The target is an HTH asnC-type domain-containing protein from Alphaproteobacteria, and the binder is a 94-residue minibinder.

Target: MDEIDRTLISLLQQEGRLPQSLLAAETGLSQSAVHERLRRLTASGAIKIVGVADPQAVDLTLLAFVFVGLDRPERDDGFRQAMSAEPAVLECHHITGDWSYLLKIRAATVAGLEAVLTERIKRQPGVVRSHTMLALSTAKETHSLPILPAPKA

Starting binder: SEKVKKIEAVVKEMLSNPEDIKKLTTEKSKEKFKNEFKKRFPDVTVAIFNEDDGEIQVLVELRQGGNQYVLVFILKPDGKLEVYFANFPDKSDQ

Computed backbone of the complex, before any changes:
């Protein structure tokens, strides 16, 4: 990953459909050189160009974070697999401290949120604790990374 | 709003009775609580979360005037009740 690749990723994470002519102008490369770099970056997974839906526009207005406690480490693989398969679970993190996992969940209704919690999370083998926090509002939610250019001197 | 205040008052009344606490620990008791609430407010939805350490969360959802309102009642193990309010504009109505 060189400085040109970092610049391309930084530009594309702000606007995924920038013309290759603009990317070439910003990097000082030919359009063919930009094309080849984008091909490699996409193929390697260094960047993924996707549409990002507004949750409110698609009626997934409720955002909740769920701490989960498992009774023993042997539960991890099964739990991680179940959460990976659950569409309402957007993030699943193994965390430090007294809890095992932190989940990010979206749902359209409080009934839907309750169903995910009771039927999909709390029924998993080894779940002995949970704690849910509903987001009352969201000031910022982004996938954009703070990719900084290298210092000049 | 006036309806949000009425809902808050009814939930506080229902949660002040020790028998209402028992209504929140099993699926059958949750349904009984939800059905009693629905008799008074047929246009709302209620969800109930039994949290760690005996904390109980009651979420009451009301859709009104292009908005989704959610009242969150958190009954602490010491009997203290915390109340939160959230409002989400319903973009699907546009």
């Amino acid at each position: 990953m060189d400085e040109i690749d970092r610049t391309l990723i930084s530009l594309l994470q702000q606007e995924g459909r920038l013309p290759q002519s603009l990317l070439a102008a910003e990097t000082g490369l030919s359009q063919s050189a930009v094309h080849e770099r984008l091909r490699r970056l996409t193929a390697s997974g260094a960047i993924k160009i996707v549409g990002v839906a507004d949750p409110q526009a698609v009626d997934l207005t409720l955002l909740a974070f769920v701490f989960v406690g498992l009774d023993r480490p042997e539960r991890d693989d099964g739990f991680r697999q179940a959460m990976s398969a659950e569409p309402a679970v957007l993030e699943c993190h193994h965390i430090t401290g007294d809890w095992s996992y932190l989940l990010k969940i979206r749902a359209a209704t409080v009934a839907g949120l309750e169903a995910v919690l009771t039927e999909r999370i709390k029924r998993q083998p080894g779940v002995v604790r949970s704690h849910t926090m509903l987001a009352l509002s969201t000031a910022k939610e982004t996938h954009s990374l703070p990719i900084l250019p290298a210092p000049k001197a | 709003s006036e309806k949000v205040k009425k809902i808050e008052a009814v939930v506080k009344e229902m949660l002040s009775n020790p028998e209402d606490i028992k209504k929140l620990t099993t699926e059958k008791s949750k349904e009984k609580f939800k059905n009693e609430f629905k008799k008074r407010f047929p246009d709302v939805t209620v969800a109930i979360f039994n949290e760690d350490d005996g904390e109980i969360q009651v979420l009451v959802e009301l859709r009104q005037g292009g908005n989704q309102y959610v009242l969150v009642f958190i009954l602490k193990p010491d009997g203290k009740l915390e109340v939160y309010f959230a409002n989400f504009p319903d973009k699907s109505d546009q």

Every structure and every effect on binding described here is computed by a model; none of it has been measured at the bench.

The starting design is the running best at the outset. The first mutant carries three mutations, Ala47Asn, Phe49Val and Val70Tyr. Ala47 and Phe49 sit on the binder's strand 1, Val70 on strand 3. Ala47 packs against the target's Val110 and Glu114, Phe49 covers the target's Leu113, Glu114, Leu117 and Thr132, and Val70 rests on the target's Val110. Relative to the running best, the triple mutant is predicted to bind much worse, so the starting design stays in place. The model finds no placement it trusts, and the new contacts can't be read. One possible factor is that Asn is larger and more polar than the Ala it replaces beside Val110, but the three mutations can't be separated.

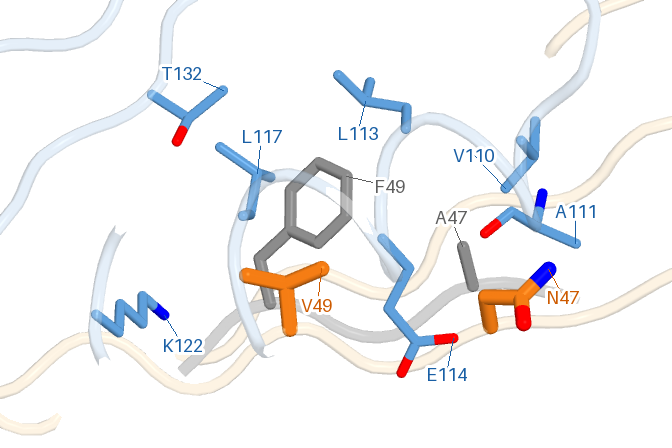
Close-up of Ala47Asn and Phe49Val, with the old side chains in gray, the new ones in orange and the target's residues, including Val110, Glu114, Leu117 and Thr132, in blue. These views use one predicted model apiece and draw its polar contacts as dashes; the text follows the consensus of the predictions, so the two can differ.

The next mutant combines Ala47His with Leu59Ile and Glu61Gln, both on strand 2. In the running best, Ala47 packs on the target's Val110 and Glu114, Leu59 on Val110, and Glu61 on Thr109 and Val110. The Ala47His, Leu59Ile, Glu61Gln variant is likely to bind the target far less avidly than the running best. Again the model offers no dependable placement, and the new contacts stay unknown. His is much bulkier than Ala, which may be part of the trouble, though the other two mutations could share the blame.

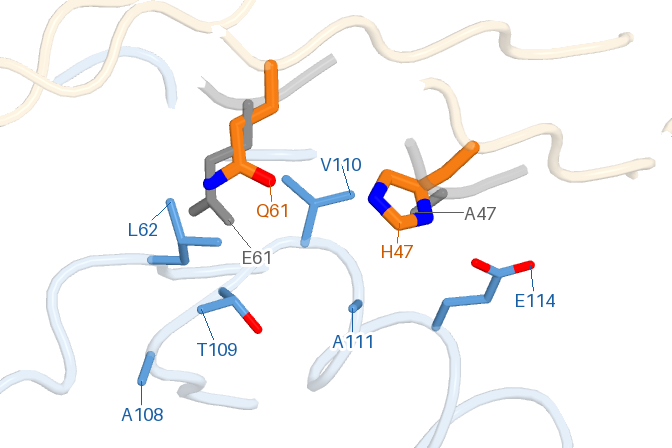
Close-up of Ala47His and Glu61Gln beside the target's Thr109, Val110 and Glu114.

Now Lys34Tyr on helix 3 is joined by Asn50Gln on strand 1 and Val72Ile on strand 3. Lys34 forms a salt bridge with the target's Glu114, Asn50 uses its backbone to hydrogen-bond the target's Lys122, and Val72 only grazes the target's Leu134. Judged against the running best, the Lys34Tyr, Asn50Gln, Val72Ile variant's predicted hold on the target is looser. Tyr34 hydrogen-bonds to Glu114, Gln50 is left with a marginal touch on Lys122, and Ile72 packs properly on Leu134. The extra apolar contact doesn't seem to make up for the rest. Probably the neutral Tyr is a poorer partner for the acidic Glu114 than the positively charged Lys.

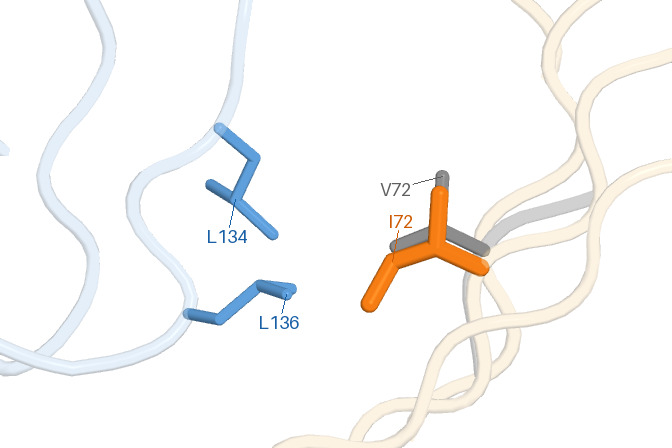
Close-up of Val72Ile beside the target's Leu134 and Leu136.

Helix 3 changes again with Glu27Ile and Lys34Asn, alongside Leu59Met on strand 2. Glu27 sits close to the target's Glu114, like charge facing like; Lys34 makes its salt bridge with that same Glu114; Leu59 packs on the target's Val110. With Glu27Ile, Lys34Asn and Leu59Met, the predicted hold of the binder on the target is about unchanged. Ile27 packs on the target's Ala115, Thr118 and Glu119, Met59 reaches Val110, Leu113 and Leu134, and Asn34 has no lasting contact. The binder's Thr45 loses its packing on Val110. Meanwhile the binder's Lys30 forms a salt bridge with Glu114 and a hydrogen bond with Thr118. A likely reading is that Lys30 supplies the positive charge that Lys34 no longer provides.

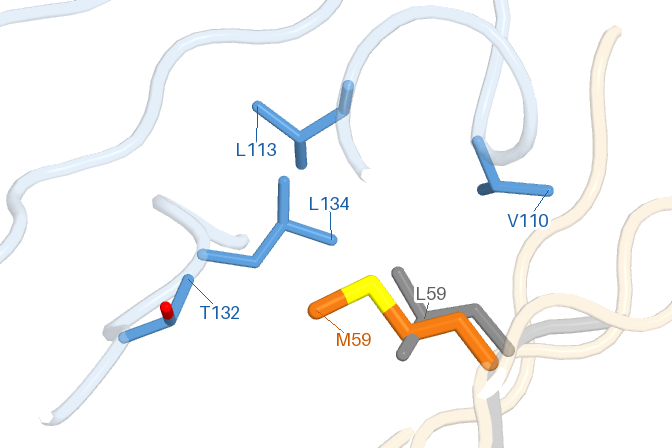
Close-up of Leu59Met beside the target's Val110, Leu113, Thr132 and Leu134.

This mutant has Glu61Asn on strand 2, Phe88Met on strand 4 and Lys91Gly in the loop near the binder's C-terminal end. Glu61 packs on the target's Thr109 and Val110, Phe88 on the target's Thr61 and Leu62, and Lys91 pairs with the target's Asp54 while lying against Gln56. Should the binder carry Glu61Asn, Phe88Met and Lys91Gly, its affinity for the target is expected to fall sharply. No trustworthy placement emerges, so there are no new contacts to compare. Losing the aromatic ring of Phe88 may matter, but nothing here isolates it.

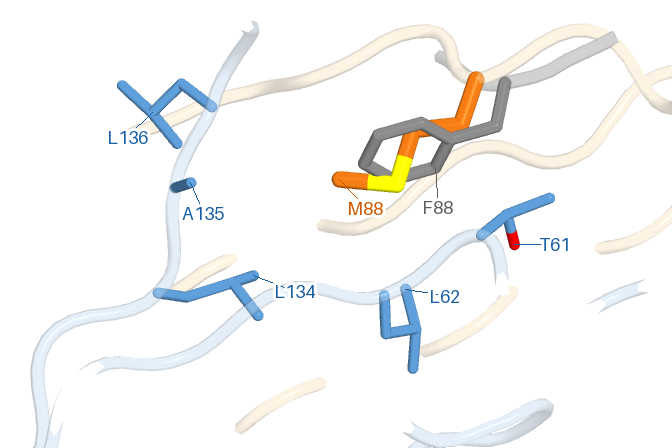
Close-up of Phe88Met beside the target's Thr61, Leu62 and Leu134.

Two mutations follow, Asn50Pro on strand 1 and Tyr84Glu on strand 4. Asn50 gives a backbone hydrogen bond to the target's Lys122, and Tyr84 packs on the target's Leu136. The Asn50Pro, Tyr84Glu variant's predicted grip on the target is neither clearly tighter nor clearly looser than before. Pro50 merely brushes Lys122, while Glu84 still packs on Leu136. The binder's Lys30 gains a salt bridge with the target's Glu114, and this new pairing of opposite charges may offset the weakened contact at position 50.

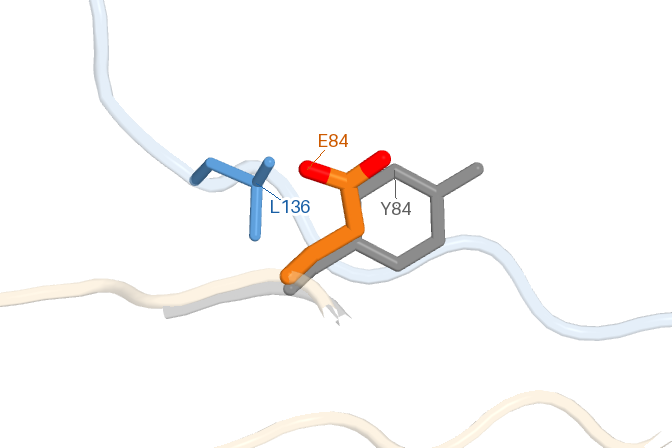
Close-up of Tyr84Glu beside the target's Leu136.

The C-terminal loop is next, with Lys91Trp and Ser92Asn. Lys91 holds a salt bridge with the target's Asp54 and packs on its Gln56; Ser92 has no steady contact. Relative to the running best, the Lys91Trp, Ser92Asn mutant is predicted to bind about the same. Trp91 finds no lasting partner on the target, and Asn92 only skims the target's Ser137. The Lys91 salt bridge therefore seems to contribute little, though the contacts don't show why.

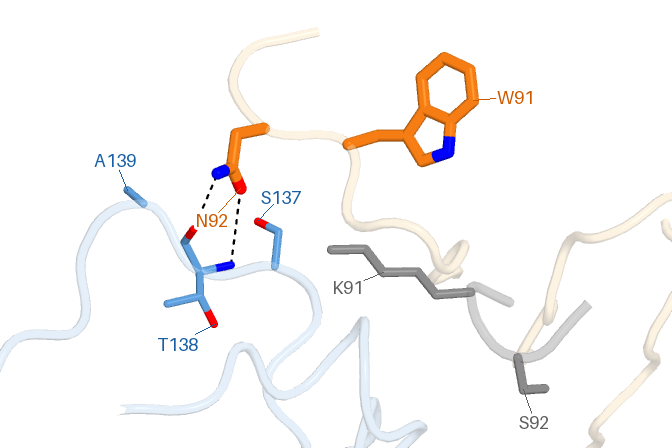
Close-up of Lys91Trp and Ser92Asn near the target's Ser137, Thr138 and Ala139, with the old binder laid onto the new pose.

Glu55Ser on strand 2 comes with Gln68Phe on strand 3. Glu55 makes only slight contact with the target's His131. Gln68 hydrogen-bonds to the target's Thr61 and to the backbone of its Ala108. The Glu55Ser, Gln68Phe variant is likely to bind the target about as well as the running best. Ser55 touches nothing steadily, and Phe68 packs on Thr61 and Leu62. The binder's Glu51 also gains a hydrogen bond to His131. Apolar packing by the large Phe ring plausibly stands in for the hydrogen bonds of Gln68.

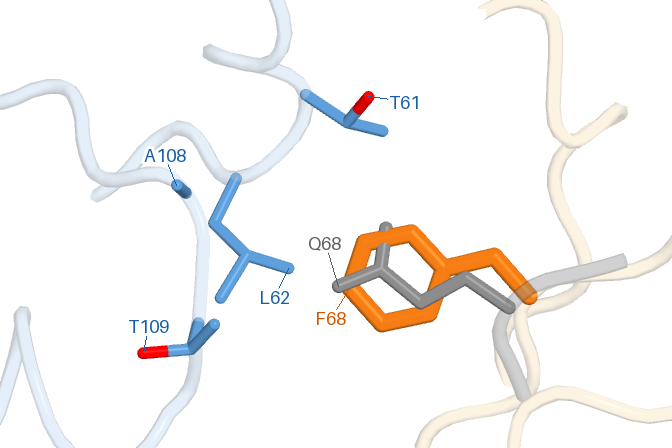
Close-up of Gln68Phe beside the target's Thr61, Leu62, Ala108 and Thr109.

The following mutant takes Lys34Ser on helix 3, Gln57Tyr on strand 2 and Tyr84Asn on strand 4. Lys34 bridges to the target's Glu114, Gln57 hydrogen-bonds to the backbone of the target's Thr132, and Tyr84 packs on the target's Leu136. Judged against the running best, the Lys34Ser, Gln57Tyr, Tyr84Asn variant's hold on the target is modelled as looser. Tyr57 keeps the hydrogen bond and Asn84 keeps its place on Leu136, but Ser34 has no steady partner. The binder's Glu51 gains a hydrogen bond to Thr132, while its Phe49 gives up Leu113. The loss of the positive charge facing Glu114 is a likely contributor, since here no other lysine is seen to replace it.

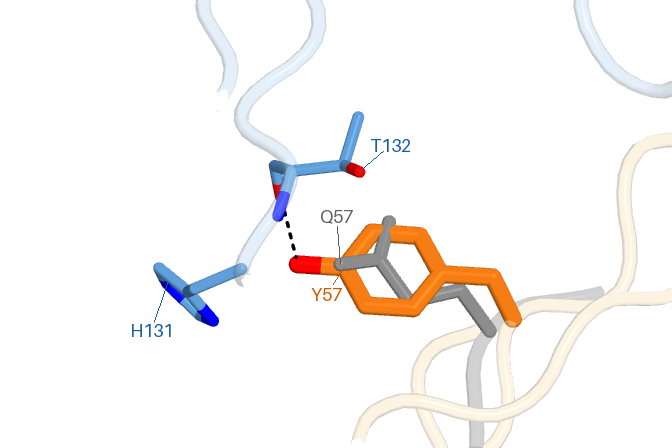
Close-up of Gln57Tyr beside the target's His131 and Thr132.

Glu27Leu on helix 3 is paired with Ala47Met on strand 1. Glu27 lies near the like-charged Glu114 of the target, and Ala47 packs on the target's Val110 and Glu114. With Glu27Leu and Ala47Met, the predicted hold of the binder on the target loosens greatly. Leu27 makes no steady contact. Met47 packs on Val110, Ala111 and Glu114, more neighbors than Ala47 had, yet other contacts vanish: the binder's Lys34 loses its salt bridge with Glu114, Thr45 its packing on Val110 and Phe49 its packing on Thr132. Perhaps the longer Met crowds a spot that suits a small side chain.

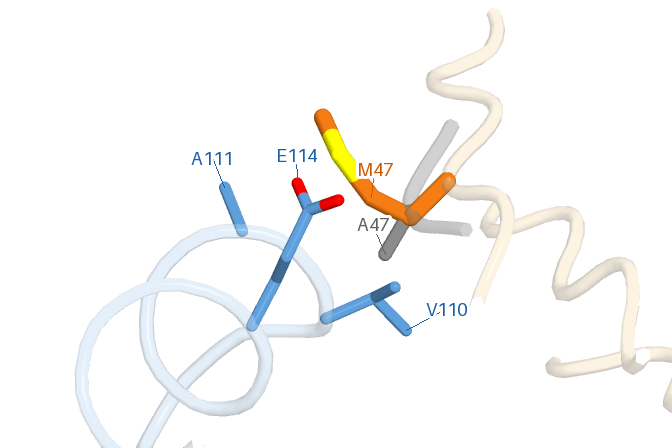
Close-up of Ala47Met beside the target's Val110, Ala111 and Glu114.

Strand 3 takes three mutations at once, Gln68Ile, Val70Met and Val72Tyr. Gln68 hydrogen-bonds to the target's Thr61 and the backbone of Ala108, Val70 packs on the target's Val110, and Val72 grazes the target's Leu134. Should the binder carry Gln68Ile, Val70Met and Val72Tyr, its affinity for the target is predicted to drop a long way. Met70 packs on Leu62 and Val110, and Tyr72 on Leu134, but Ile68 scarcely meets Thr61, and the binder's Phe88 loses Leu62. Ile can't form the side-chain hydrogen bonds of Gln68, nor does it gain the packing seen with Phe68, which may explain part of the drop.

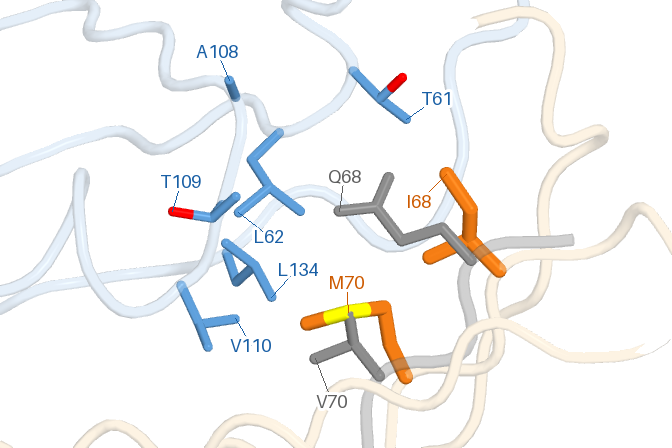
Close-up of Gln68Ile and Val70Met beside the target's Thr61, Leu62, Ala108 and Val110.

Thr25Gln on helix 2 is tried with Lys91Asn in the C-terminal loop. Thr25 has no steady contact with the target; Lys91 pairs with the target's Asp54 and packs on Gln56. The Thr25Gln, Lys91Asn variant's predicted grip on the target is tighter than before. Gln25 still touches nothing steadily, and Asn91 has only faint contact with the target's Gln56 and Asp59. The binder's Glu51 gains a hydrogen bond to the target's Thr132, but the same gain accompanies a mutant predicted to be weaker earlier, so the contacts don't really explain the improvement. Both mutations are carried forward in the new running best.

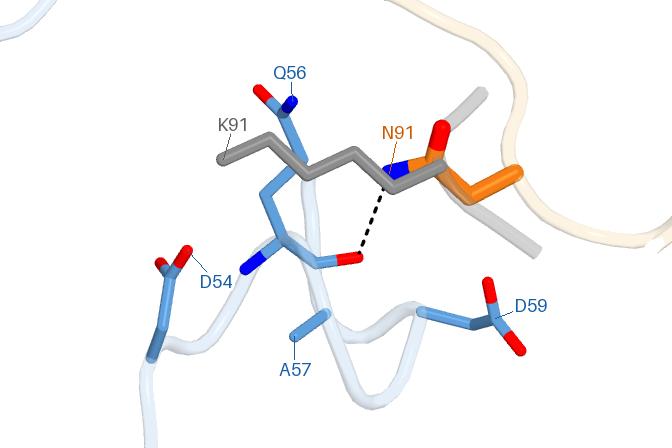
Close-up of Lys91Asn beside the target's Asp54, Gln56 and Asp59.

Building on that design, Glu55Leu, Gln57Met and Glu61Gln all fall on strand 2. Glu55 barely meets the target's His131, and Gln57 hydrogen-bonds to the backbone of the target's Thr132. Glu61 packs on the target's Thr109 and Val110 and now also hydrogen-bonds to the backbone of Val110. Relative to the running best, the Glu55Leu, Gln57Met, Glu61Gln mutant is predicted to bind worse. Gln61 keeps its packing and hydrogen-bonds to the backbones of Ala108 and Val110, but Leu55 has no steady contact and Met57 hardly meets Thr132. The binder's Arg63 and Gln68 both lose hydrogen bonds to the backbone of Ala108, and its Glu51 stops packing on Thr132. A probable factor is that the apolar Met can't replace the hydrogen bond made by Gln57.

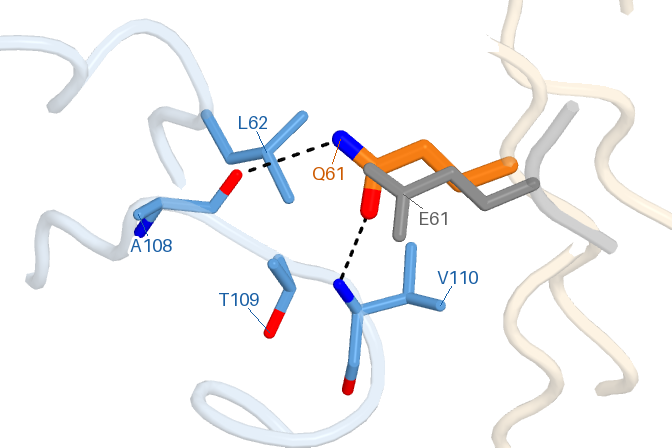
Close-up of Glu61Gln beside the target's Leu62, Ala108, Thr109 and Val110.

Val4Leu on helix 1 joins Thr45Ile and Phe49Leu on strand 1. Val4 has no steady contact with the target, Thr45 packs on the target's Val110, and Phe49 packs on the target's Leu117 and Thr132. The Val4Leu, Thr45Ile, Phe49Leu variant is likely to bind the target more avidly than the running best. Leu4 remains without a steady contact. Ile45 packs on Thr109, Val110 and Ala111, and Leu49 on Glu114, Leu117 and Thr132. The larger, more apolar Ile probably suits the patch around Val110 better than Thr does, though the share of each mutation is unknown. All three are carried forward.

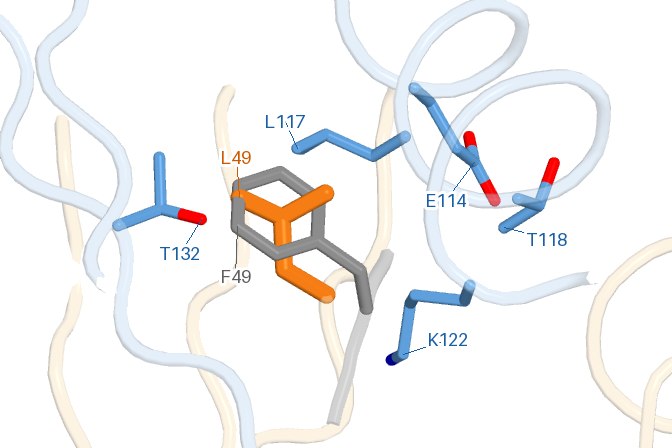
Close-up of Phe49Leu beside the target's Glu114, Leu117 and Thr132.

Leu59Ile and Arg63Lys, both on strand 2, are made on this updated design. Leu59 packs on the target's Val110, and Arg63 hydrogen-bonds to the backbone of the target's Ala108. Judged against the running best, the Leu59Ile, Arg63Lys variant's predicted hold on the target is looser. Ile59 still packs on Val110, but Lys63 only skims Ala108 and Thr109. The binder's Glu51 loses its hydrogen bond to Thr132, and Val70 its packing on Val110. Lys keeps the positive charge of Arg63 but not its hydrogen bond, which may be part of the cost.

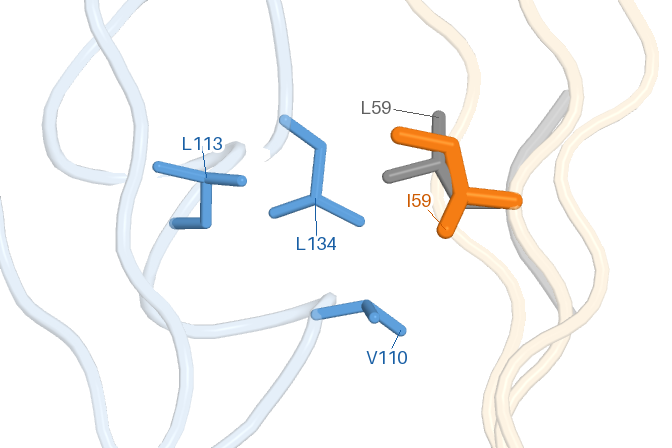
Close-up of Leu59Ile beside the target's Val110, Leu113 and Leu134.

The running best therefore stands as the overall best: the starting design plus Thr25Gln, Lys91Asn, Val4Leu, Thr45Ile and Phe49Leu. It is predicted to bind better than the start.

Final binder: SEKLKKIEAVVKEMLSNPEDIKKLQTEKSKEKFKNEFKKRFPDVIVAILNEDDGEIQVLVELRQGGNQYVLVFILKPDGKLEVYFANFPDNSDQ

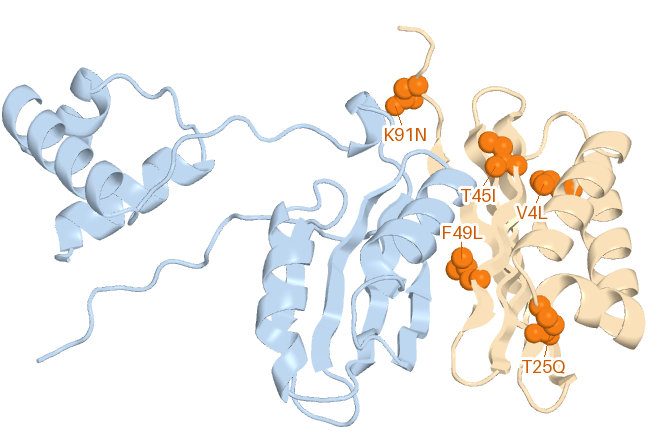
The whole final complex, with the target in pale blue, the binder in pale orange and the side chains that differ from the start as orange spheres.

The predictions favor a binder that lays its strands over the target's Val110 and neighboring apolar residues. On strand 1, position 45 seems to want a branched, apolar side chain such as Ile, and position 49 an apolar one, with Leu part of the best design. Position 47 looks best left as a small Ala: Asn, His and Met all come with large predicted losses, though never alone. Leu59 and Val70 add apolar contact with Val110; Met at 59 appears in a mutant predicted to hold level.

Around the apolar patch, polar side chains look useful where they meet the target's backbone: Gln57 at Thr132, Glu61 at Val110, and Arg63 and Gln68 at Ala108. Phe at 68 seems tolerable, while Ile there accompanies a large predicted loss. The target's acidic Glu114 favors a nearby Lys, either Lys34 or, in its absence, Lys30. Phe88 is best kept against Thr61 and Leu62, since its one replacement, made in company, fares badly in the model. Position 91 appears more forgiving, as Trp and Asn both occur in mutants predicted to hold level or improve. What to avoid, then, is bulk at 47, the loss of positive charge facing Glu114, and the loss of the strand 2 hydrogen bonds. Most of these mutations were tried in groups, so each lesson remains tentative.